The target is an FeS-binding protein from an Omnitrophica bacterium.

Target sequence: MQEIKIELFIPGEFKDEPIICDMIKNFKVSMKIVEASFSTESGWAYLILSGEDDEINRVFDFLRKKGINVEVREK

Starting nanobody, numbered sequentially rather than by an antibody scheme: QVQLVESGGGLVQAGGSLTLSCVASGRTHIALTMGWFRQAPGKEREFVAAIIWSDGSTNYADSVKGRFTISRDDAKNTVYLQMNSLKPEETAVYYCAASRILGLDTSPEKYNYWGQGTQVTVSS

Modelled complex:
Amino acid sequence: MQEIKIELFIPGEFKDEPIICDMIKNFKVSMKIVEASFSTESGWAYLILSGEDDEINRVFDFLRKKGINVEVREK
Amino acid sequence: QVQLVESGGGLVQAGGSLTLSCVASGRTHIALTMGWFRQAPGKEREFVAAIIWSDGSTNYADSVKGRFTISRDDAKNTVYLQMNSLKPEETAVYYCAASRILGLDTSPEKYNYWGQGTQVTVSS
């Protein structure tokens, strides 16, 4: 079980897609939403993900395949 | 805080091969992408190859495609650069780099952590 702090940069083309819901529903991870900002042009979210390493990697694969930008916070 | 240490550099004849290694330590889980860059004297640092830890996806500079291979060993927190058919113009200091961004970026400014570099010299 690890905890990782990530930022998501979600293009506006995904404004009607349940990206964050799908992350929780389809993977064995838990999430704290620390900050978020969404508009019709883009979305940004600062999240803390918790889960097993393999599950977190599956979340990263899911996000990358959709073209959602992910950056880990150093602190 | 991710520390990167390169090894495997040296002198090789043109047409020869070398394998570079880069061992990552510290908070390695925050490094999502690893890359190799090189810098010849008097030139800017240039992209060579990158790999995403989570899925093994790779990107290569056009000048090295088909001759260089980037790979990873998750158990050792190590990435490798296999360099075949080396040319004298590939003489440079080779740097390992790591990024907190999930992607195969070619720009050095997208990489947050850097090794000290290892010299590769290709003699004609």

All structures and effects on binding described here are computed predictions, not measurements.

## Mutant 1: S57E + R100Y

S57E + R100Y is predicted to be strongly damaging compared with the starting design. In the binder's CDR3, R100 forms salt bridges with target E71 and E74 and hydrogen bonds with the backbone of target V72. Tyrosine keeps the backbone-to-backbone bond and still rests against V72, but has no charge to offer the glutamates. In CDR2, E57 gains a salt bridge with target R64, which apparently cannot compensate.

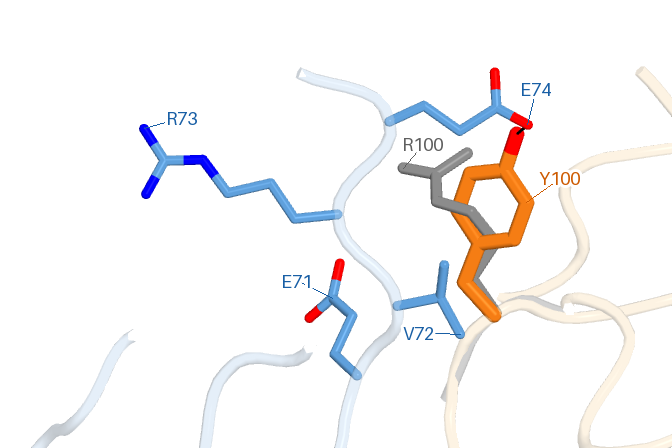
R100Y beside target E71, V72 and E74, with the old side chain in gray, the new one in orange and target residues in blue. Here and below, any dashes link polar atoms that lie close in one sampled model; the text follows the consensus of the predictions, so the two can differ.

## Mutant 2: D55N + L104F

The prediction for D55N + L104F is severely damaging. D55 in CDR2 makes a salt bridge with target R64 while sitting near the like-charged target D61, and L104 in CDR3 only grazes R64. A neutral asparagine would remove both the repulsion and the salt bridge. The mutant cannot be placed reliably on the target, so the effect of the bulkier phenylalanine is unclear.

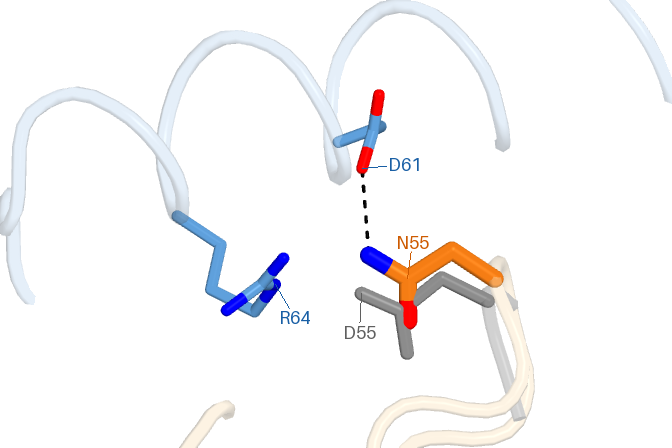
D55N with target D61 and R64.

## Mutant 3: I30Q + R100S

Together, I30Q + R100S are predicted to be damaging. I30 in CDR1 lies against target V72 and E74, whereas the more polar glutamine keeps only E74. Serine at binder position 100 preserves the backbone pairing with V72 but loses both salt bridges, and binder Y113 stops packing against E74. Either mutation could account for the decline.

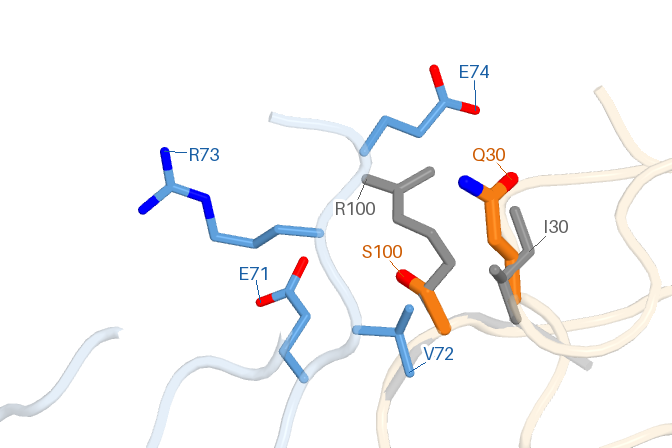
R100S and I30Q along target E71 to E74.

## Mutant 4: R27F + R100E + L102E

R27F + R100E + L102E is expected to be highly damaging, and no dependable complex emerges. In the running best, R27 in CDR1 hydrogen bonds to the backbone of target E74, while L102 in CDR3 nestles among target F60, R64 and V70. The mutations would put one acid in that largely greasy site and another next to target E71 and E74, both plausible penalties. Phenylalanine also has no side-chain donor to replace that of R27.

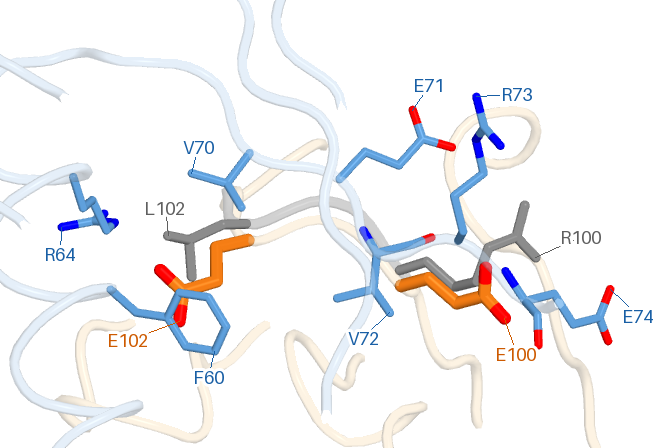
R100E and L102E laid onto the earlier design's pose, near target F60, R64, V70, E71 and E74.

## Mutant 5: R100G + I101N + Y113F

Three CDR3 mutations, R100G + I101N + Y113F, are predicted to be very damaging. Glycine retains only the backbone bond to target V72, and F113, lacking the tyrosine hydroxyl, loses its hold on target E74. N101 still leans on target E71, as isoleucine did. In CDR1, R27 switches to a salt bridge with E74 and H29 gains hydrogen bonds to target Q2 and E3, but these seem a poor exchange for the CDR3 contacts.

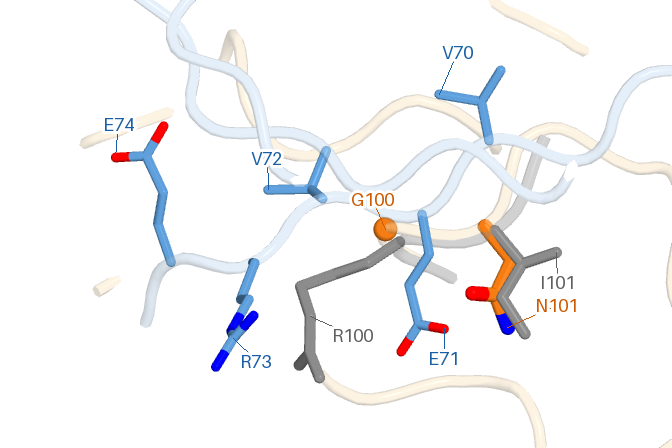
R100G and I101N next to target V70 to E74.

## Mutant 6: I30M + L102I + Y113R

The computed effect of I30M + L102I + Y113R is strongly damaging. Binder L102 both packs into the target and pairs with the backbone of target V70, and isoleucine, which branches closer to the main chain, might disturb that fit. However, the binder's I30 and Y113, both partners of target E74, change too. Without a trustworthy structure of the complex, the cause stays open.

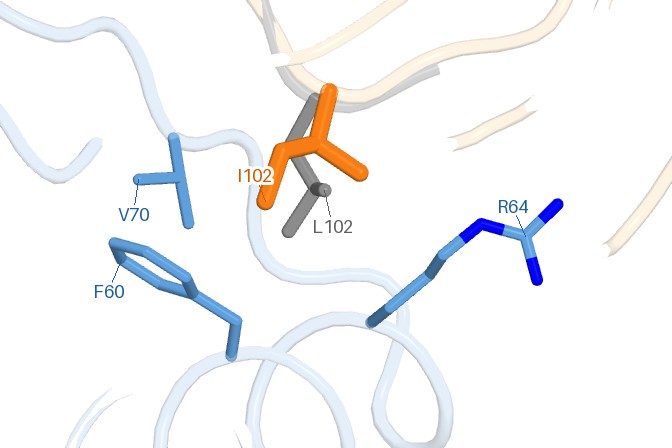
L102I superimposed on the earlier design's pose, with target F60, R64 and V70.

## Mutant 7: I52Q + R100N

I52Q + R100N is predicted to be severely damaging, leaving the binder's position uncertain. In CDR2, I52 rests against target R64, whose long side chain offers a nonpolar surface as well as a charge. Glutamine may suit that surface less well, while a short, neutral asparagine cannot reproduce the salt bridges of binder R100.

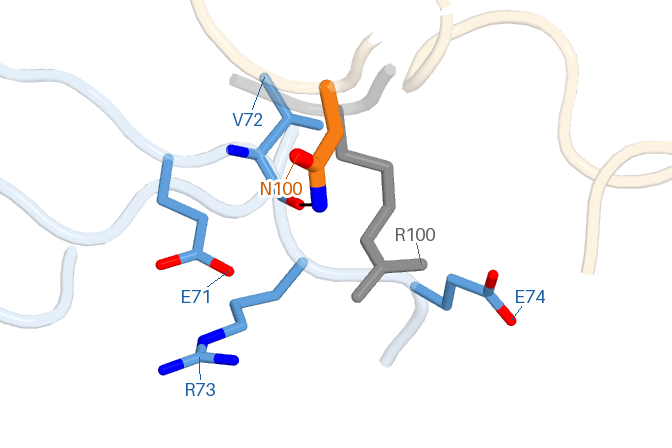
R100N with target E71, V72, R73 and E74.

## Mutant 8: R27G + I52G

Introducing two glycines, R27G + I52G, is predicted to be highly damaging. The side chains that reach the backbone of target E74 and lie against target R64 both disappear, and glycine may also loosen CDR1 and CDR2. No convincing binding mode remains, which suggests that an unchanged CDR3 is not enough by itself.

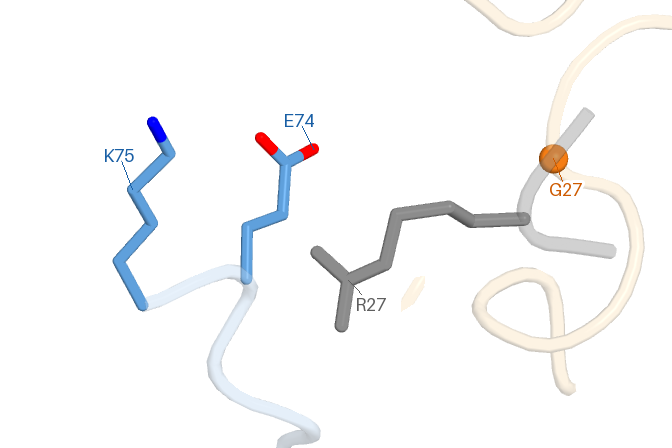
R27G near target E74 and K75.

## Mutant 9: S57A + I101W

S57A + I101W is predicted to be advantageous and becomes the running best. Where I101 in CDR3 meets only target E71, the broad tryptophan ring covers target F9, V70 and E71. A57 in CDR2 just brushes target R64, as serine did, and binder Y113 loses its packing against target E74. The wider nonpolar contact of W101 is a plausible explanation, although the two mutations are not tested separately.

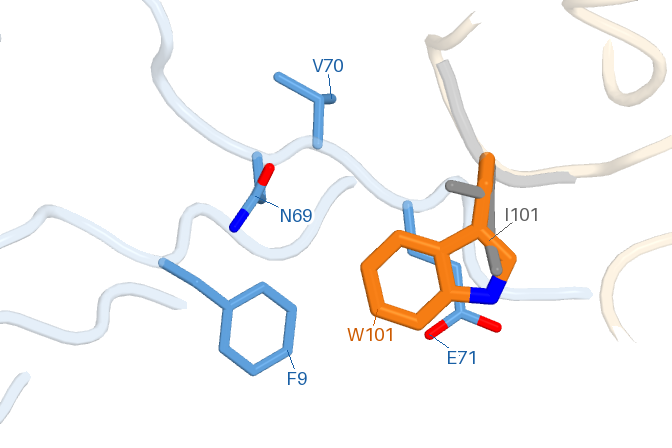
I101W with target F9, N69, V70 and E71.

## Mutant 10: I30V + D105S

Against the new running best, I30V + D105S is predicted to be damaging. Valine is one carbon smaller than isoleucine, and at this CDR1 position it keeps target V72 but no longer reaches target E74. Binder W101 gains a hydrogen bond to target E71 while slipping off target V70. Neither residue at CDR3 position 105 touches the target consistently, so any effect there is probably indirect.

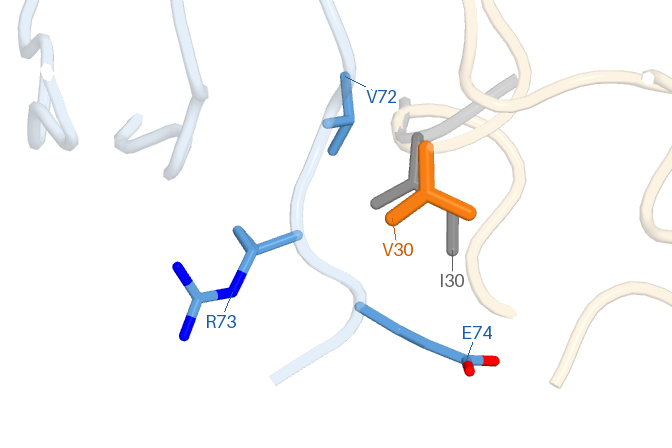
I30V beside target V72, R73 and E74.

## Mutant 11: L32R + Y113N

For L32R + Y113N, the predicted outcome is very damaging, with no reliable placement of the binder. L32 in CDR1 sits on target F60 and V72, a hydrophobic patch where a charged arginine is likely to be unwelcome. In CDR3, asparagine is probably too short to preserve the hydrogen bond from Y113 to target E74.

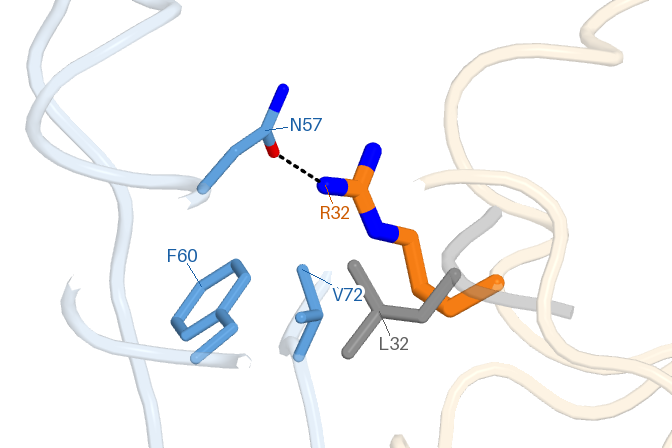
L32R with target N57, F60 and V72.

## Mutant 12: L32I + I52V + G103R

The combination L32I + I52V + G103R is predicted to be advantageous, and all three mutations join the running best. I32 in CDR1 keeps target V72 but gives up target F60, and V52 in CDR2 still lies against target R64. In CDR3, R103 lightly touches target N69, where glycine had no lasting contact. These small shifts do not explain the gain.

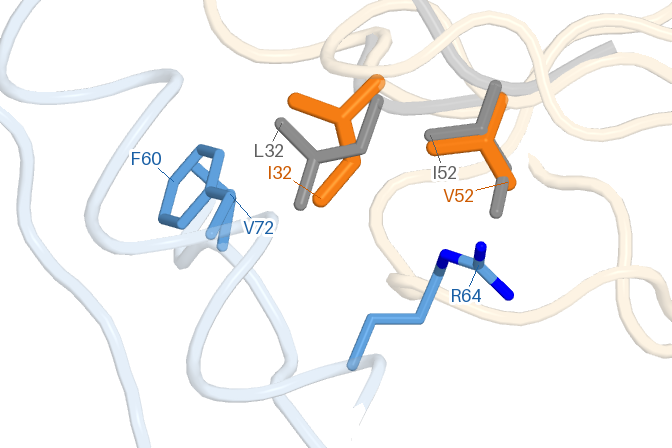
L32I and I52V near target F60, R64 and V72.

## Mutant 13: I30V + I32A + R103Q

I30V + I32A + R103Q is expected to be strongly damaging. Both CDR1 side chains shrink: V30 loses target E74, and A32 hardly reaches target V72. In CDR3, Q103 sits more closely against target N69 than arginine did. Thinner hydrophobic cover around V72 may well outweigh that added contact.

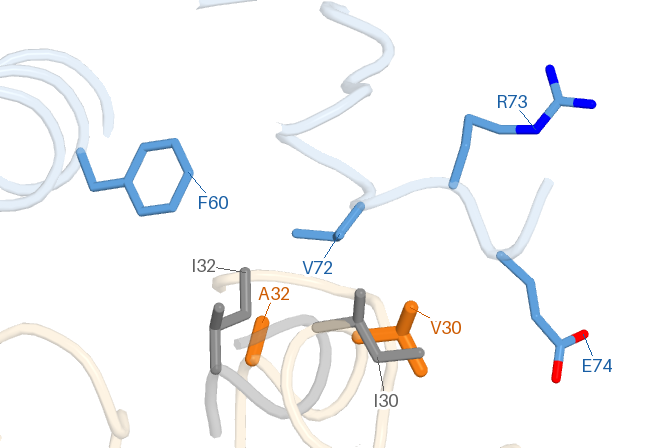
I30V and I32A with target F60, V72 and E74.

## Mutant 14: I32L + A57S + W101I

Restoring three starting residues with I32L + A57S + W101I is predicted to be severely damaging. L32 regains target F60, S57 hydrogen bonds to target R64, and binder H29 settles against target I4. Meanwhile, I101 loses target F9 and V70, and the salt bridge from binder R100 moves from target E71 to E74. A decline despite several new contacts fits an important role for the tryptophan, without isolating it.

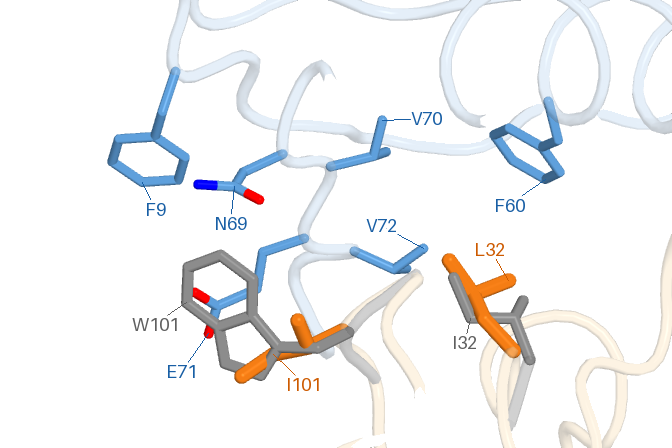
W101I and I32L among target F9, F60, V70, E71 and V72.

## Mutant 15: H29N + V52I

With H29N + V52I, the predicted effect is advantageous, and both are carried forward. H29 in CDR1 only skims target Q2 and I4, whereas the asparagine amide forms a hydrogen bond with Q2. Position 52 in CDR2 returns to isoleucine and contacts target R64 either way. The new polar bond may be what helps, but the slightly larger side chain at 52 could also contribute.

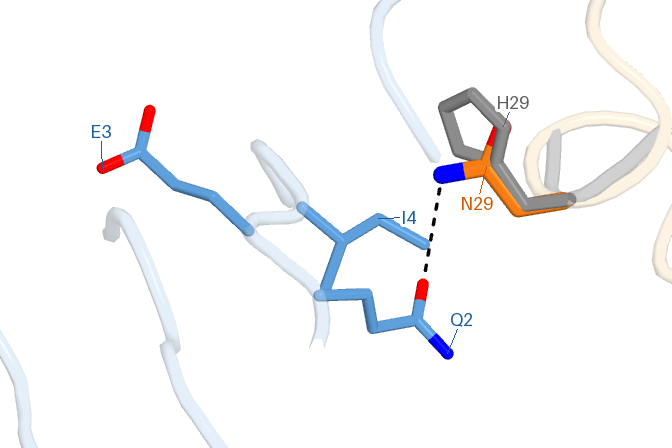
H29N beside target Q2, E3 and I4.

## Mutant 16: R27S + D55G + R100K

R27S + D55G + R100K is predicted to be highly damaging. S27 in CDR1 loses the bond to the backbone of target E74, and G55 in CDR2 loses the salt bridge to target R64. K100 retains the salt bridge with target E71 and the backbone pairing with target V72, but lacks arginine's additional hydrogen bond and its packing against V72 and E74. Binder I32 picks up target F60, seemingly too little to offset losses in all three loops.

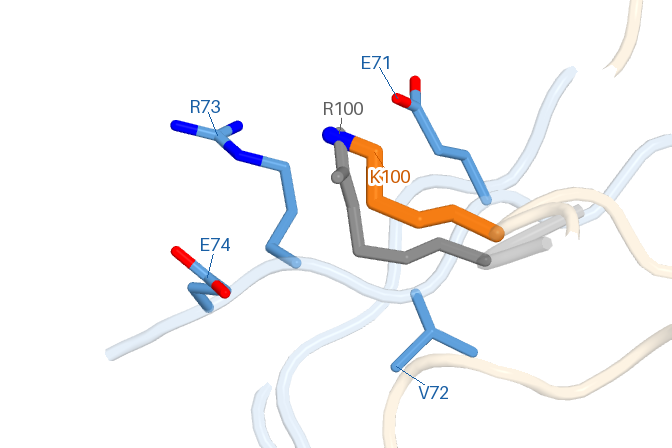
R100K alongside target E71 to E74.

## Mutant 17: I30W + Y113S

The pair I30W + Y113S comes out as very damaging in the prediction. Tryptophan in CDR1 touches the same target residues as isoleucine, V72 and E74. Serine in CDR3 loses both the hydrogen bond and the packing that Y113 has with E74, although binder R100 regains a salt bridge there. The missing tyrosine is the visible loss, but the bulk of W30 may carry its own cost.

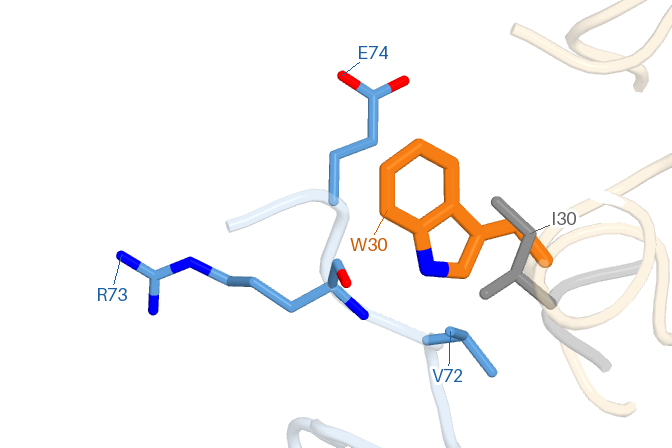
I30W with target V72, R73 and E74.

## Mutant 18: S54D + Y113R

S54D + Y113R is predicted to be strongly damaging and yields no well-defined complex. The small S54 in CDR2 fits against target N57 and F60 on a helix. Aspartate would bring another negative charge toward that helix, where binder D55 already lies close to target D61. Arginine at CDR3 position 113 complements target E74 in charge, but may not match the geometry of tyrosine.

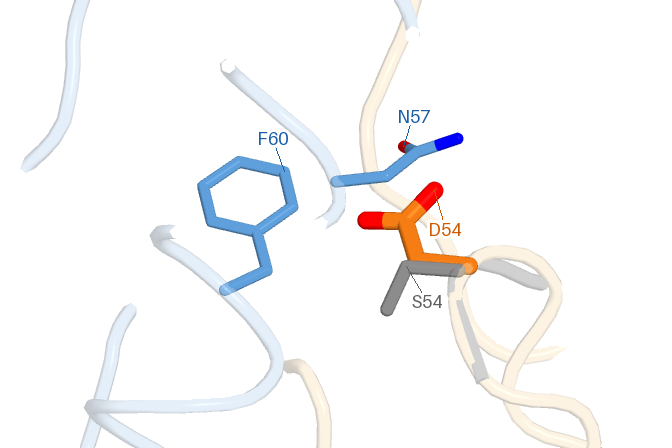
S54D overlaid on the earlier design's pose, with target N57 and F60.

## Mutant 19: I32L + R100E + R103F

The expected effect of I32L + R100E + R103F is severely damaging, and the binder's placement is again unreliable. Leucine at CDR1 position 32 is compatible with the interface in earlier designs, and R103 in CDR3 has only a glancing contact with target N69. The likeliest cause is therefore the charge reversal at binder position 100, facing target E71 and E74, though the other mutations may add to it.

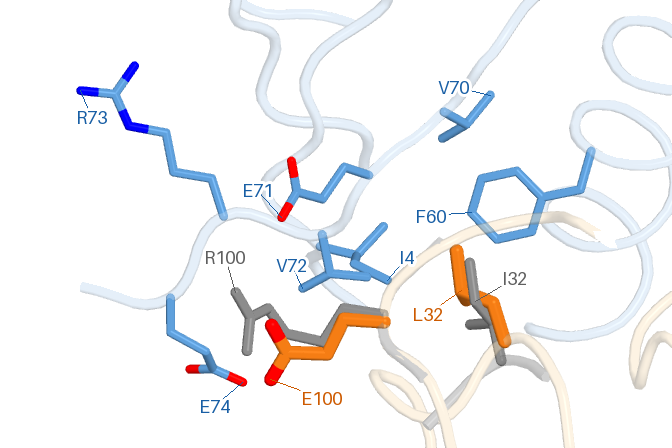
R100E and I32L near target I4, F60 and V70 to E74.

## What this target wants from a binder

The best design overall is mutant 15, which differs from the start by H29N + L32I + S57A + I101W + G103R. Together these are predicted to be strongly advantageous, and the interface is modelled with confidence.

Final sequence: QVQLVESGGGLVQAGGSLTLSCVASGRTNIAITMGWFRQAPGKEREFVAAIIWSDGATNYADSVKGRFTISRDDAKNTVYLQMNSLKPEETAVYYCAASRWLRLDTSPEKYNYWGQGTQVTVSS

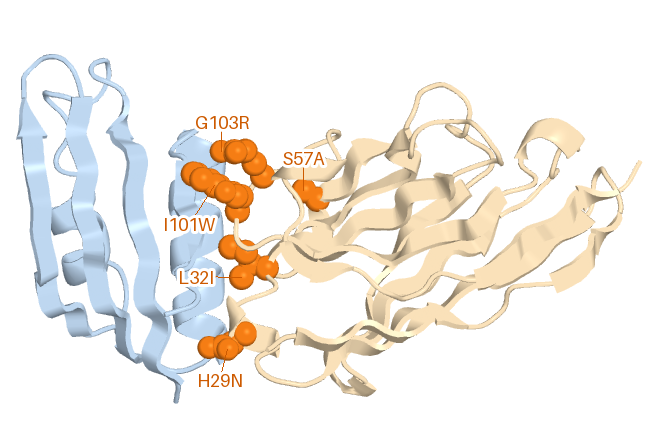
The whole final complex, with the target in pale blue, the binder in pale orange and side chains that differ from the start as orange spheres.

The predictions favor a CDR3 that pairs backbone to backbone with the target strand at V70 and V72. On that loop, they favor arginine at 100 for target E71 and E74, tryptophan at 101 across target F9, V70 and E71, and leucine at 102 among target F60, R64 and V70. Binder Y113 and R27 add hydrogen bonds to target E74.

Around this core, the preferred CDR1 has medium-sized hydrophobic residues at 30 and 32 over target V72, and an amide at 29 for target Q2. The preferred CDR2 meets the target helix with a small residue at 54, plus an aliphatic residue at 52 and an aspartate at 55 for target R64. Binder A57 and R103 arrive in improved mutants but make little contact.

The predictions disfavor mutants that replace binder R100 or Y113, put charges at the hydrophobic positions 32 and 102, or trim the side chains at 27, 30 and 55. Because every mutant combines several mutations, these preferences for single positions remain inferences.